The target is a cysteine-rich CPCC domain-containing protein from Streptomyces: MTFMAVRGSAEDGPYRCPCCGFVTLSERGAFEICNVCFWEDDGQDEHDASDVHGGPNHDLSLRQARQNFESIGACSEYCAQFVRDPLPEEHPDRSERYGTGTLYSWP

The starting design is a 93-residue minibinder: SMSMKNIVKAVKGLGLSKKQEEELLDILIEDRLRDEVRRIQKKGPDSSPVGELEKIKYDLDSPEFKDVHEKYPEFLKRIYEFLDNLIEVLEKQ

A model of the two together, with the target as the first chain:
């Protein structure tokens, strides 16, 4: 059984955070923390959004993190104390381009 | 950009003695934390470096690290002290 994760290099970035949708990540799948919602990007995305991976986001699925962001402005209650509003350039409609990454089989 | 969780799993998989595991974890995790601190310090004024350091402490408290707390308590004490000192320095800025 293969694990699949989205990867994206800094050369092809920046990228939208899979949780909040703002253009806050320099890479994909590199464990970068989104400053707007504090999701830690392990490469999860639409293909596994309902799964709990048990990695840096603990028992939180991406789907639950998205719901938390919609209701409290952060991926979790704990992270709510560290977030900030998106910067103007982090809005997807204000960004000239951003990457999407490539889904990759692990290993 | 390997997470601390992945480093611990990799070291535990090597079949080393407990003493050898502790020595290797000490080297790899401390080195990784220094790299993460440098990355955090490079982020601009619109980031939360205290938030990122607190997230690392939060990750270490997760159930997935319970075995690490039981097997390597002195190592983790040093890590928490390092993180707390960094947070204190950053909060004074």

The site on the target combines nonpolar and aromatic side chains (Ile33, Phe38, Tyr78, Phe82), acidic ones (Glu27, Glu32, Glu40) and a loop carrying Gly55, Pro56 and His58. The binder meets it mainly through helix 3 and the loops on either side.

All structures and binding effects here are computed predictions, with no experimental measurement behind them. Each round makes substitutions in the baseline, the best design so far, and is compared with it.

What does G51L do in the binder's helix 3? It brings a predicted loss, and the starting design remains the baseline. Gly51 only grazes target Phe38 and Phe82, and with leucine the binder has no reliable placement. Glycine has no side chain, so it may let the helix approach these rings more closely than leucine can.

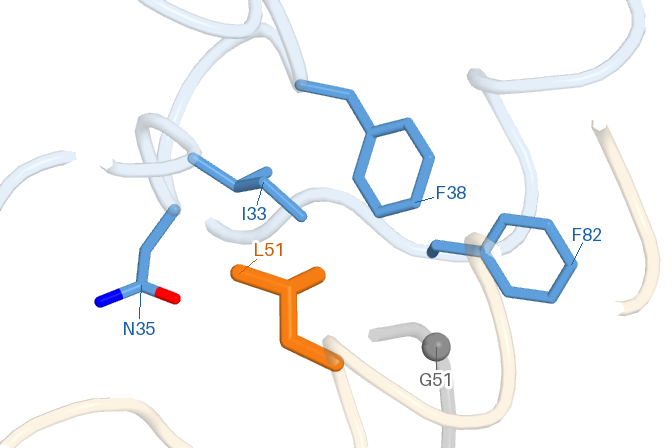
Binder G51L, with the old residue in gray, the new one in orange, and target Ile33, Asn35, Phe38 and Phe82 in blue. Here and below, any dashes link polar atoms that lie close in one sampled model; only those that persist from model to model count as bonds in the text.

How does E36K+S48N, in helix 2 and the loop before helix 3, compare? It scores far above the baseline and replaces it. Binder Glu36 has no steady partner, whereas Lys36 forms a salt bridge with target Glu40. Binder Ser48 rests against target Phe38, while Asn48 hydrogen-bonds to the backbone of target Phe82. Elsewhere, binder Arg39 gains a salt bridge to target Glu27, and binder Asp46 loses its packing against target Arg84. This round cannot divide the credit between the substitutions.

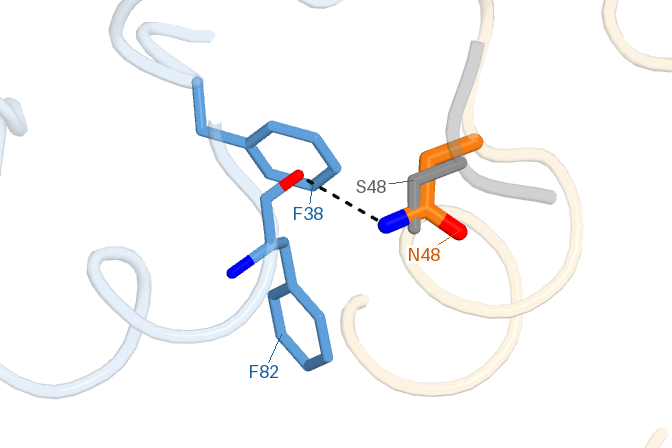
Binder S48N with target Phe38 and Phe82.

What happens when K36N puts a neutral amide at that helix 2 position? The variant is inferior by the score, so Lys36 stays. The salt bridge to target Glu40 disappears, and the shorter asparagine finds no lasting contact. This suggests that the lysine's charge and reach contribute in their own right.

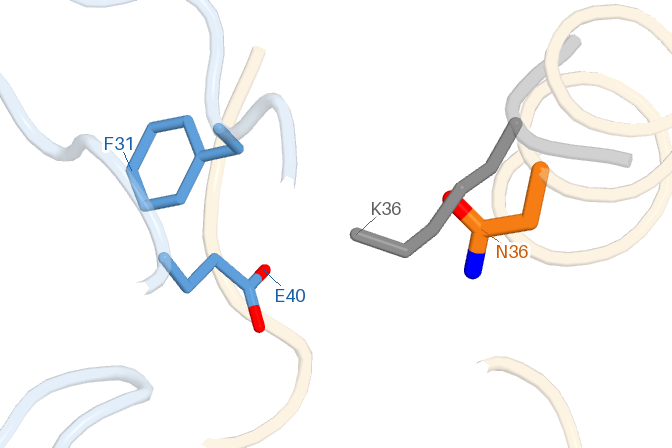
Binder K36N with target Phe31 and Glu40.

How does R39K+Y58E, in helices 2 and 3, fare? It is predicted to be very damaging. In the baseline, binder Arg39 pairs with target Glu27, and binder Tyr58 lies against target His58 and Tyr78. The variant cannot be placed with confidence. Lysine keeps the positive charge, so trading a ring for an acid is the more drastic change, but either could contribute.

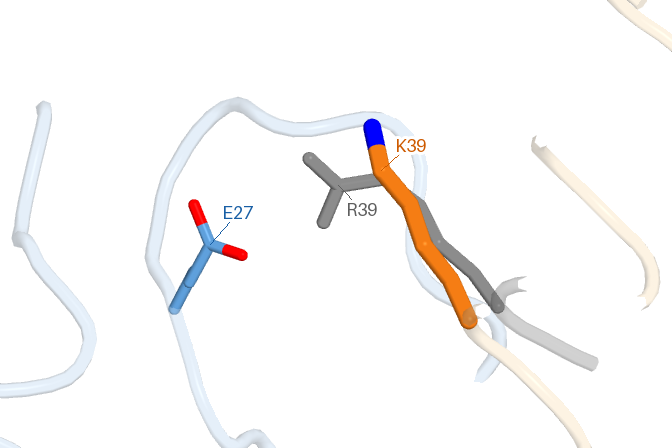
Binder R39K with target Glu27, the variant laid onto the baseline's pose.

What does G51L do now that the binder carries Lys36 and Asn48? The predicted loss is large. Glycine's light contact with target Phe38 and Phe82 again gives way to an uncertain binding arrangement, consistent with too little room for leucine in either background.

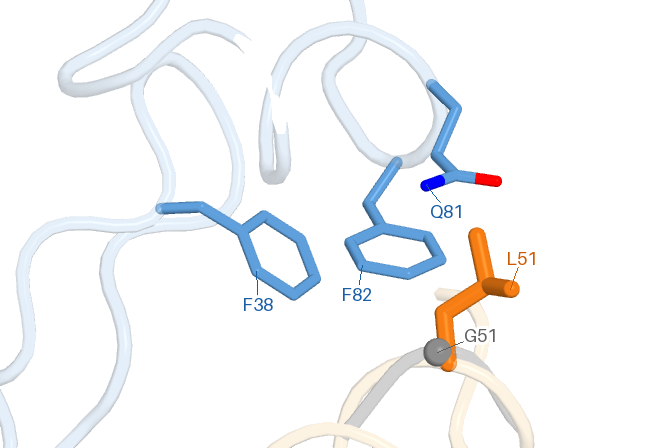
Binder G51L with target Phe38, Gln81 and Phe82.

Where does K55H+Y58L, both in helix 3, rank? It falls far below the baseline in score. Binder Lys55 forms a salt bridge with target Glu40, hydrogen-bonds to the Pro56 backbone and touches Cys79. Histidine instead packs against target Ile33, Glu40 and Pro56, with a hydrogen bond to Glu40. Binder Leu58 keeps contact with target Tyr78 but loses target His58. New packing by binder Asn48 and Asp59 apparently cannot offset these combined changes.

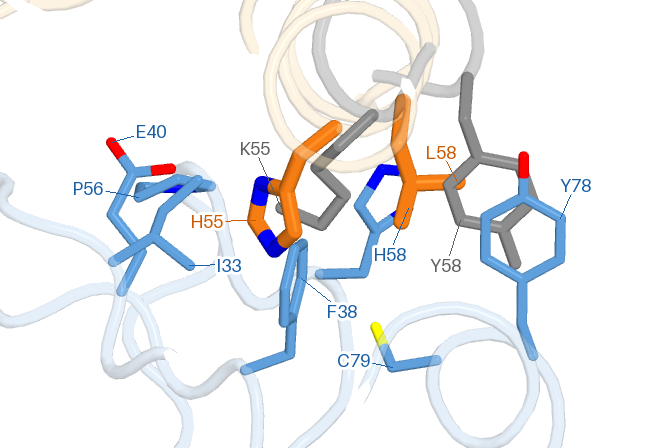
Binder K55H+Y58L with target Ile33, Glu40, Pro56, His58, Tyr78 and Cys79.

What follows from E54F+S62D, in helix 3 and the loop after it? The pair is predicted to be tolerated, scoring about level, and is not kept. Binder Phe54 packs against target Phe82 as glutamate does, and adds a backbone hydrogen bond to target Tyr78. Binder Asp62 turns a faint contact with target His58 into packing and a hydrogen bond. Extra contacts need not produce a predicted gain.

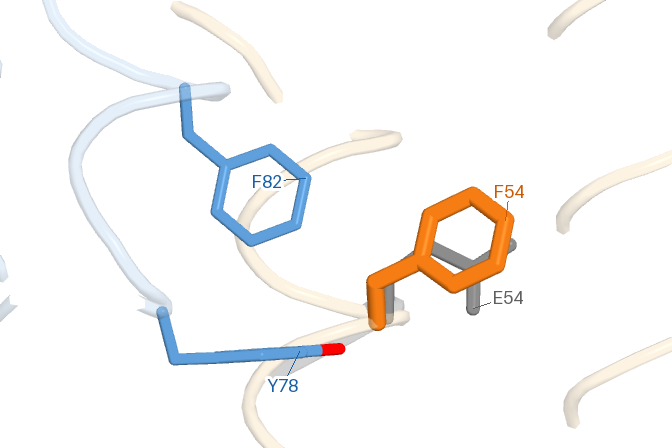
Binder E54F with target Tyr78 and Phe82.

What is the effect of S1L+Y58F, at the N-terminus and in helix 3? The prediction is essentially unchanged, and the baseline stands. Binder Leu1 loses serine's glancing contact with target Phe31, and binder Phe58 packs against target Tyr78 but no longer His58. Binder Met2 and Asp59 pick up packing against Phe31 and His58, respectively. The tyrosine hydroxyl appears dispensable here.

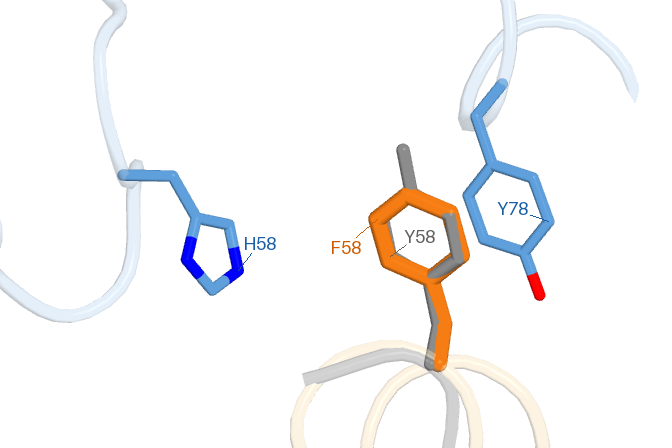
Binder Y58F with target His58 and Tyr78.

How does the complex respond to K55A in helix 3? The substitution is predicted to destabilize it greatly. Alanine only brushes target Ile33 and Glu40, giving up lysine's bonds to Glu40 and the Pro56 backbone. Binder Glu52 also loses its packing against target Phe38, and binder Asp59 its hydrogen bond to target His58. Although binder Arg39 and Tyr58 gain contacts, the long, charged side chain seems to anchor this region.

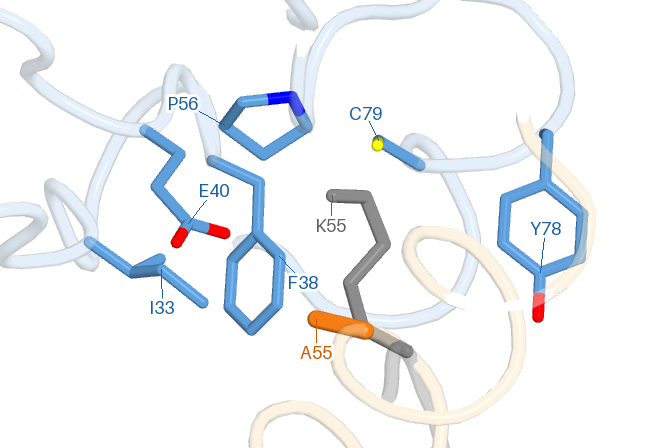
Binder K55A with target Ile33, Phe38, Glu40, Pro56, Tyr78 and Cys79.

What comes of K43R+N48H, both in the loop before helix 3? The result is a large predicted loss. Binder Arg43 keeps lysine's hydrogen bond to the target Ile33 backbone and adds packing against Glu32. Binder His48 lies against target Phe38 and Phe82 but lacks asparagine's bond to the Phe82 backbone, and binder Glu54 loses its packing there. The missing bond is a plausible cause, though neither substitution is isolated.

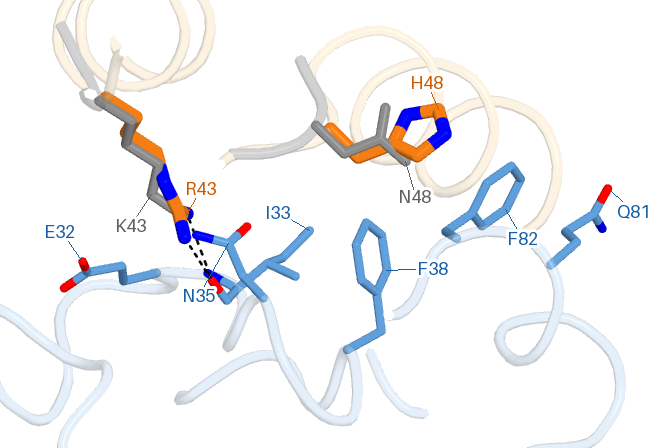
Binder K43R+N48H with target Glu32, Ile33, Phe38 and Phe82.

What about an aromatic ring in helix 3, through G51F? It scores far below the baseline. Where glycine sits lightly against target Phe38 and Phe82, phenylalanine leaves no dependable model of the complex. Aromatic rings can stack favorably, but as with leucine, the space is probably lacking.

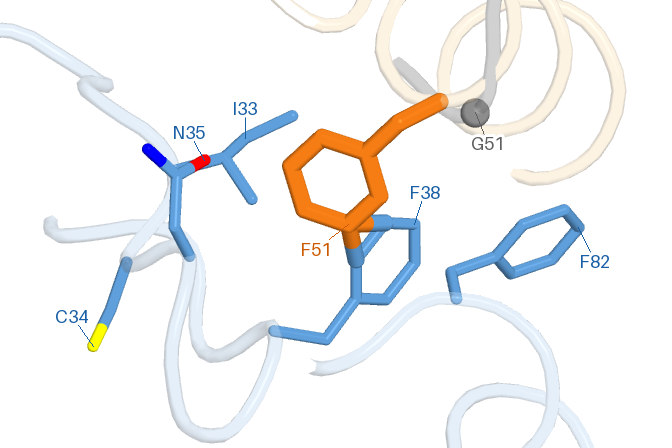
Binder G51F with target Ile33, Cys34, Asn35, Phe38 and Phe82.

How does the loop substitution N48W perform? It is predicted to be severely damaging. Binder Asn48 hydrogen-bonds to the target Phe82 backbone, while the tryptophan variant has no trustworthy placement. Together with the histidine variant, this suggests that a compact amide suits the position better than a ring.

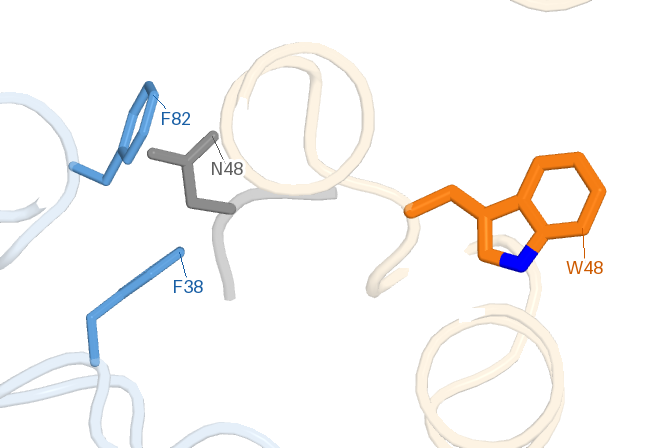
Binder N48W with target Phe38 and Phe82, the variant overlaid on the baseline's pose.

What does K5A change, over in helix 1? It is predicted to be highly advantageous and becomes the new baseline. Binder Lys5 has no steady target contact, and Ala5 just skims target Gly55, while binder Asp59 gains packing against target Pro56. These small differences do not explain so large an effect. Removing a long, charged side chain might let the target's loop settle closer.

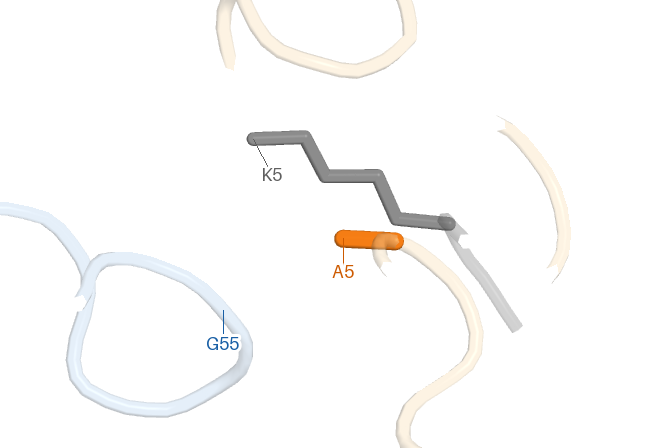
Binder K5A with target Gly55.

How does Y58S, in helix 3, compare with this baseline? It is far inferior by the score. Binder Tyr58 packs against target His58 and Tyr78, and with serine the binder's position becomes uncertain. Serine offers a hydroxyl without a ring, which points to the ring as the useful part.

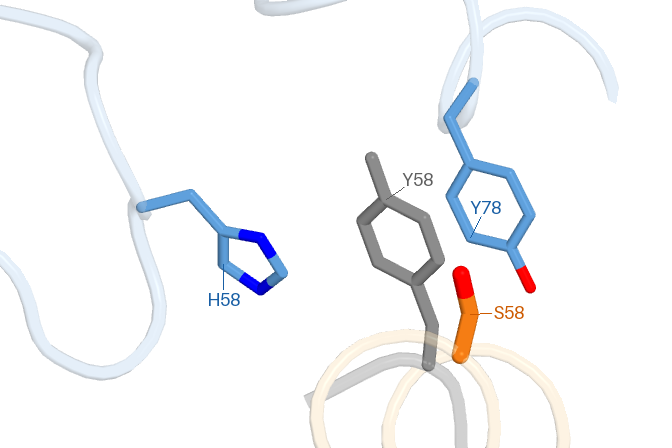
Binder Y58S with target His58 and Tyr78, the variant laid onto the baseline's pose.

And a long side chain at the same position, with Y58K? This is predicted to destabilize the complex strongly. No reliable arrangement emerges to replace tyrosine's packing against target His58 and Tyr78. A flexible, charged chain is presumably a poor substitute for a flat aromatic face.

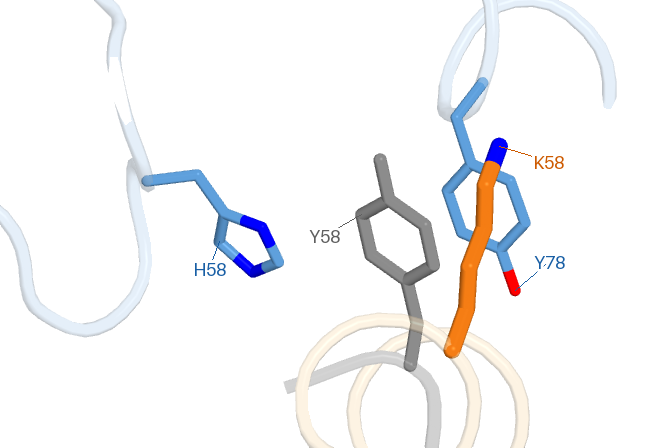
Binder Y58K with target His58 and Tyr78, the variant overlaid on the baseline's pose.

What does lengthening an acid in helix 3 with D59E do? It scores about the same, so Asp59 stays. Both acids touch target Pro56 and sit near the like charge of target Glu40. Glutamate loses the hydrogen bond to target His58, while binder Ser3, Lys55 and Tyr58 gain contacts with target Pro56, Asn57 and His58, respectively. These shifts may cancel out.

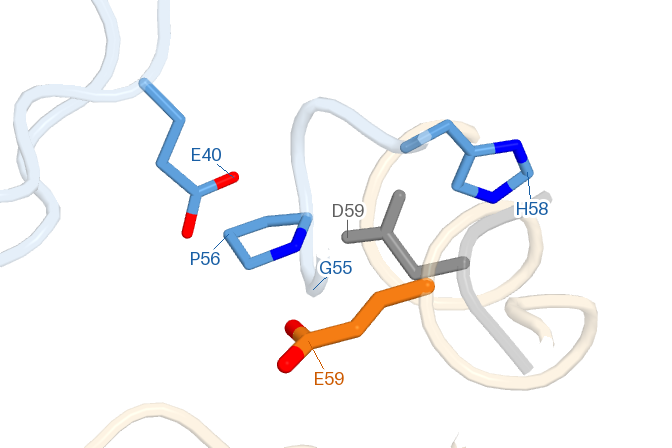
Binder D59E with target Glu40, Gly55, Pro56 and His58.

Where does E52Q+Y58H, also in helix 3, land? It brings a large predicted loss. Binder Gln52 packs against target Ile33 and Phe38 just as glutamate does, while the new histidine touches target Tyr78 but not target His58. Binder Asp59 loses its packing against target Pro56, and binder Glu64 its bond to the target Gly55 backbone, though binder Ser3 and Lys43 gain contacts. The smaller, more polar ring may be responsible, but the lost charge could matter too.

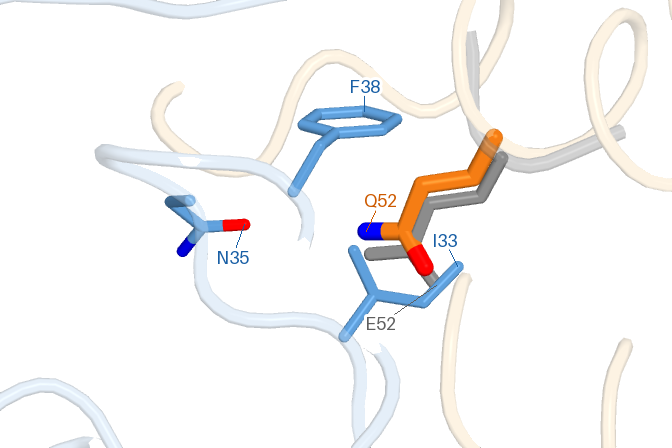
Binder E52Q with target Ile33, Asn35 and Phe38.

How does E54K+E64D, in helix 3 and the following loop, fare? It is predicted to be tolerated, with no clear change, and is not carried forward. Binder Lys54 still packs against target Phe82, though the backbone hydrogen bond to Tyr78 goes. Binder Asp64 preserves the bond to the target Gly55 backbone. Position 54 seems fairly indifferent to charge.

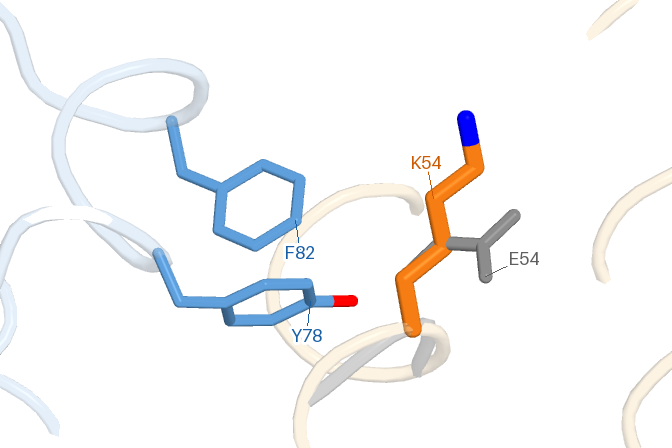
Binder E54K with target Tyr78 and Phe82.

What happens with a branched side chain in helix 3, through Y58T? The variant scores far below the baseline. It cannot be positioned reliably, and threonine is probably too small to cover target His58 and Tyr78 as tyrosine does.

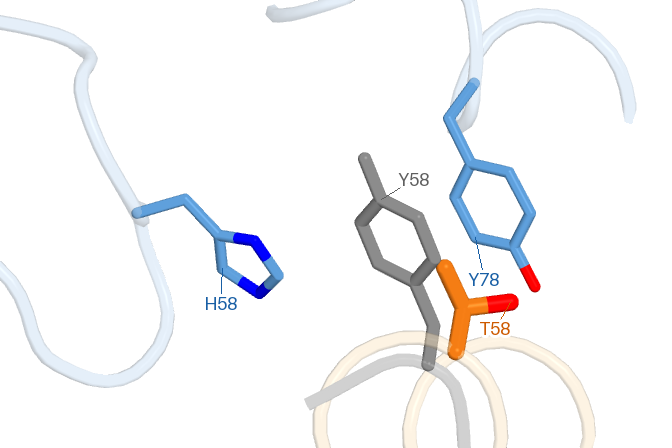
Binder Y58T with target His58 and Tyr78, the variant laid onto the baseline's pose.

The best design overall carries K5A+E36K+S48N, scores far above the start and has a confidently predicted interface: SMSMANIVKAVKGLGLSKKQEEELLDILIEDRLRDKVRRIQKKGPDSNPVGELEKIKYDLDSPEFKDVHEKYPEFLKRIYEFLDNLIEVLEKQ

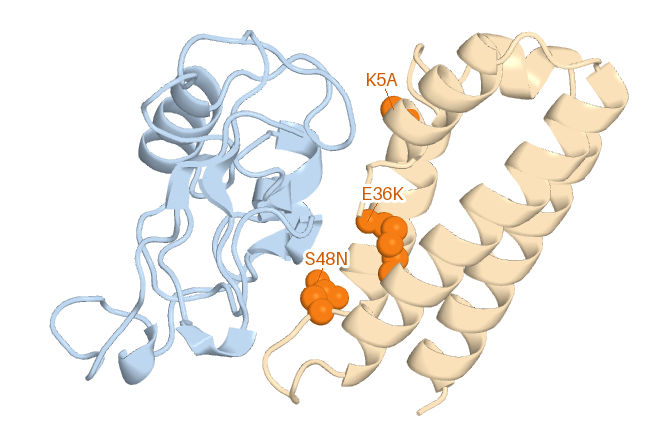
The whole final complex, with the target in pale blue, the binder in pale orange and the side chains that differ from the start as orange spheres.

Against this target, the predictions favor a binder that meets the acidic side chains with positive charge. Binder Lys36 and Lys55 both pair with target Glu40, and replacing either alone brings a predicted loss, a larger one for K55A than for K36N. Binder Arg39 pairs with target Glu27, although its own contribution is never isolated.

Around the target's aromatic residues, the predictions favor a close fit. Binder position 58 is best served by a six-membered aromatic ring against target Tyr78, either tyrosine or apparently phenylalanine. Glycine suits position 51, beside target Phe38 and Phe82, and asparagine at 48 supplies a hydrogen bond to the Phe82 backbone. Alanine is strongly preferred to lysine at position 5, for reasons the contacts leave unclear. Positions 1, 54, 59, 62 and 64 accept the substitutions tried without a predicted gain.

The binder changes to avoid, by these predictions, are bulk at 51, a large ring at 48, small polar or charged side chains at 58, and removal of the lysine at 36 or 55.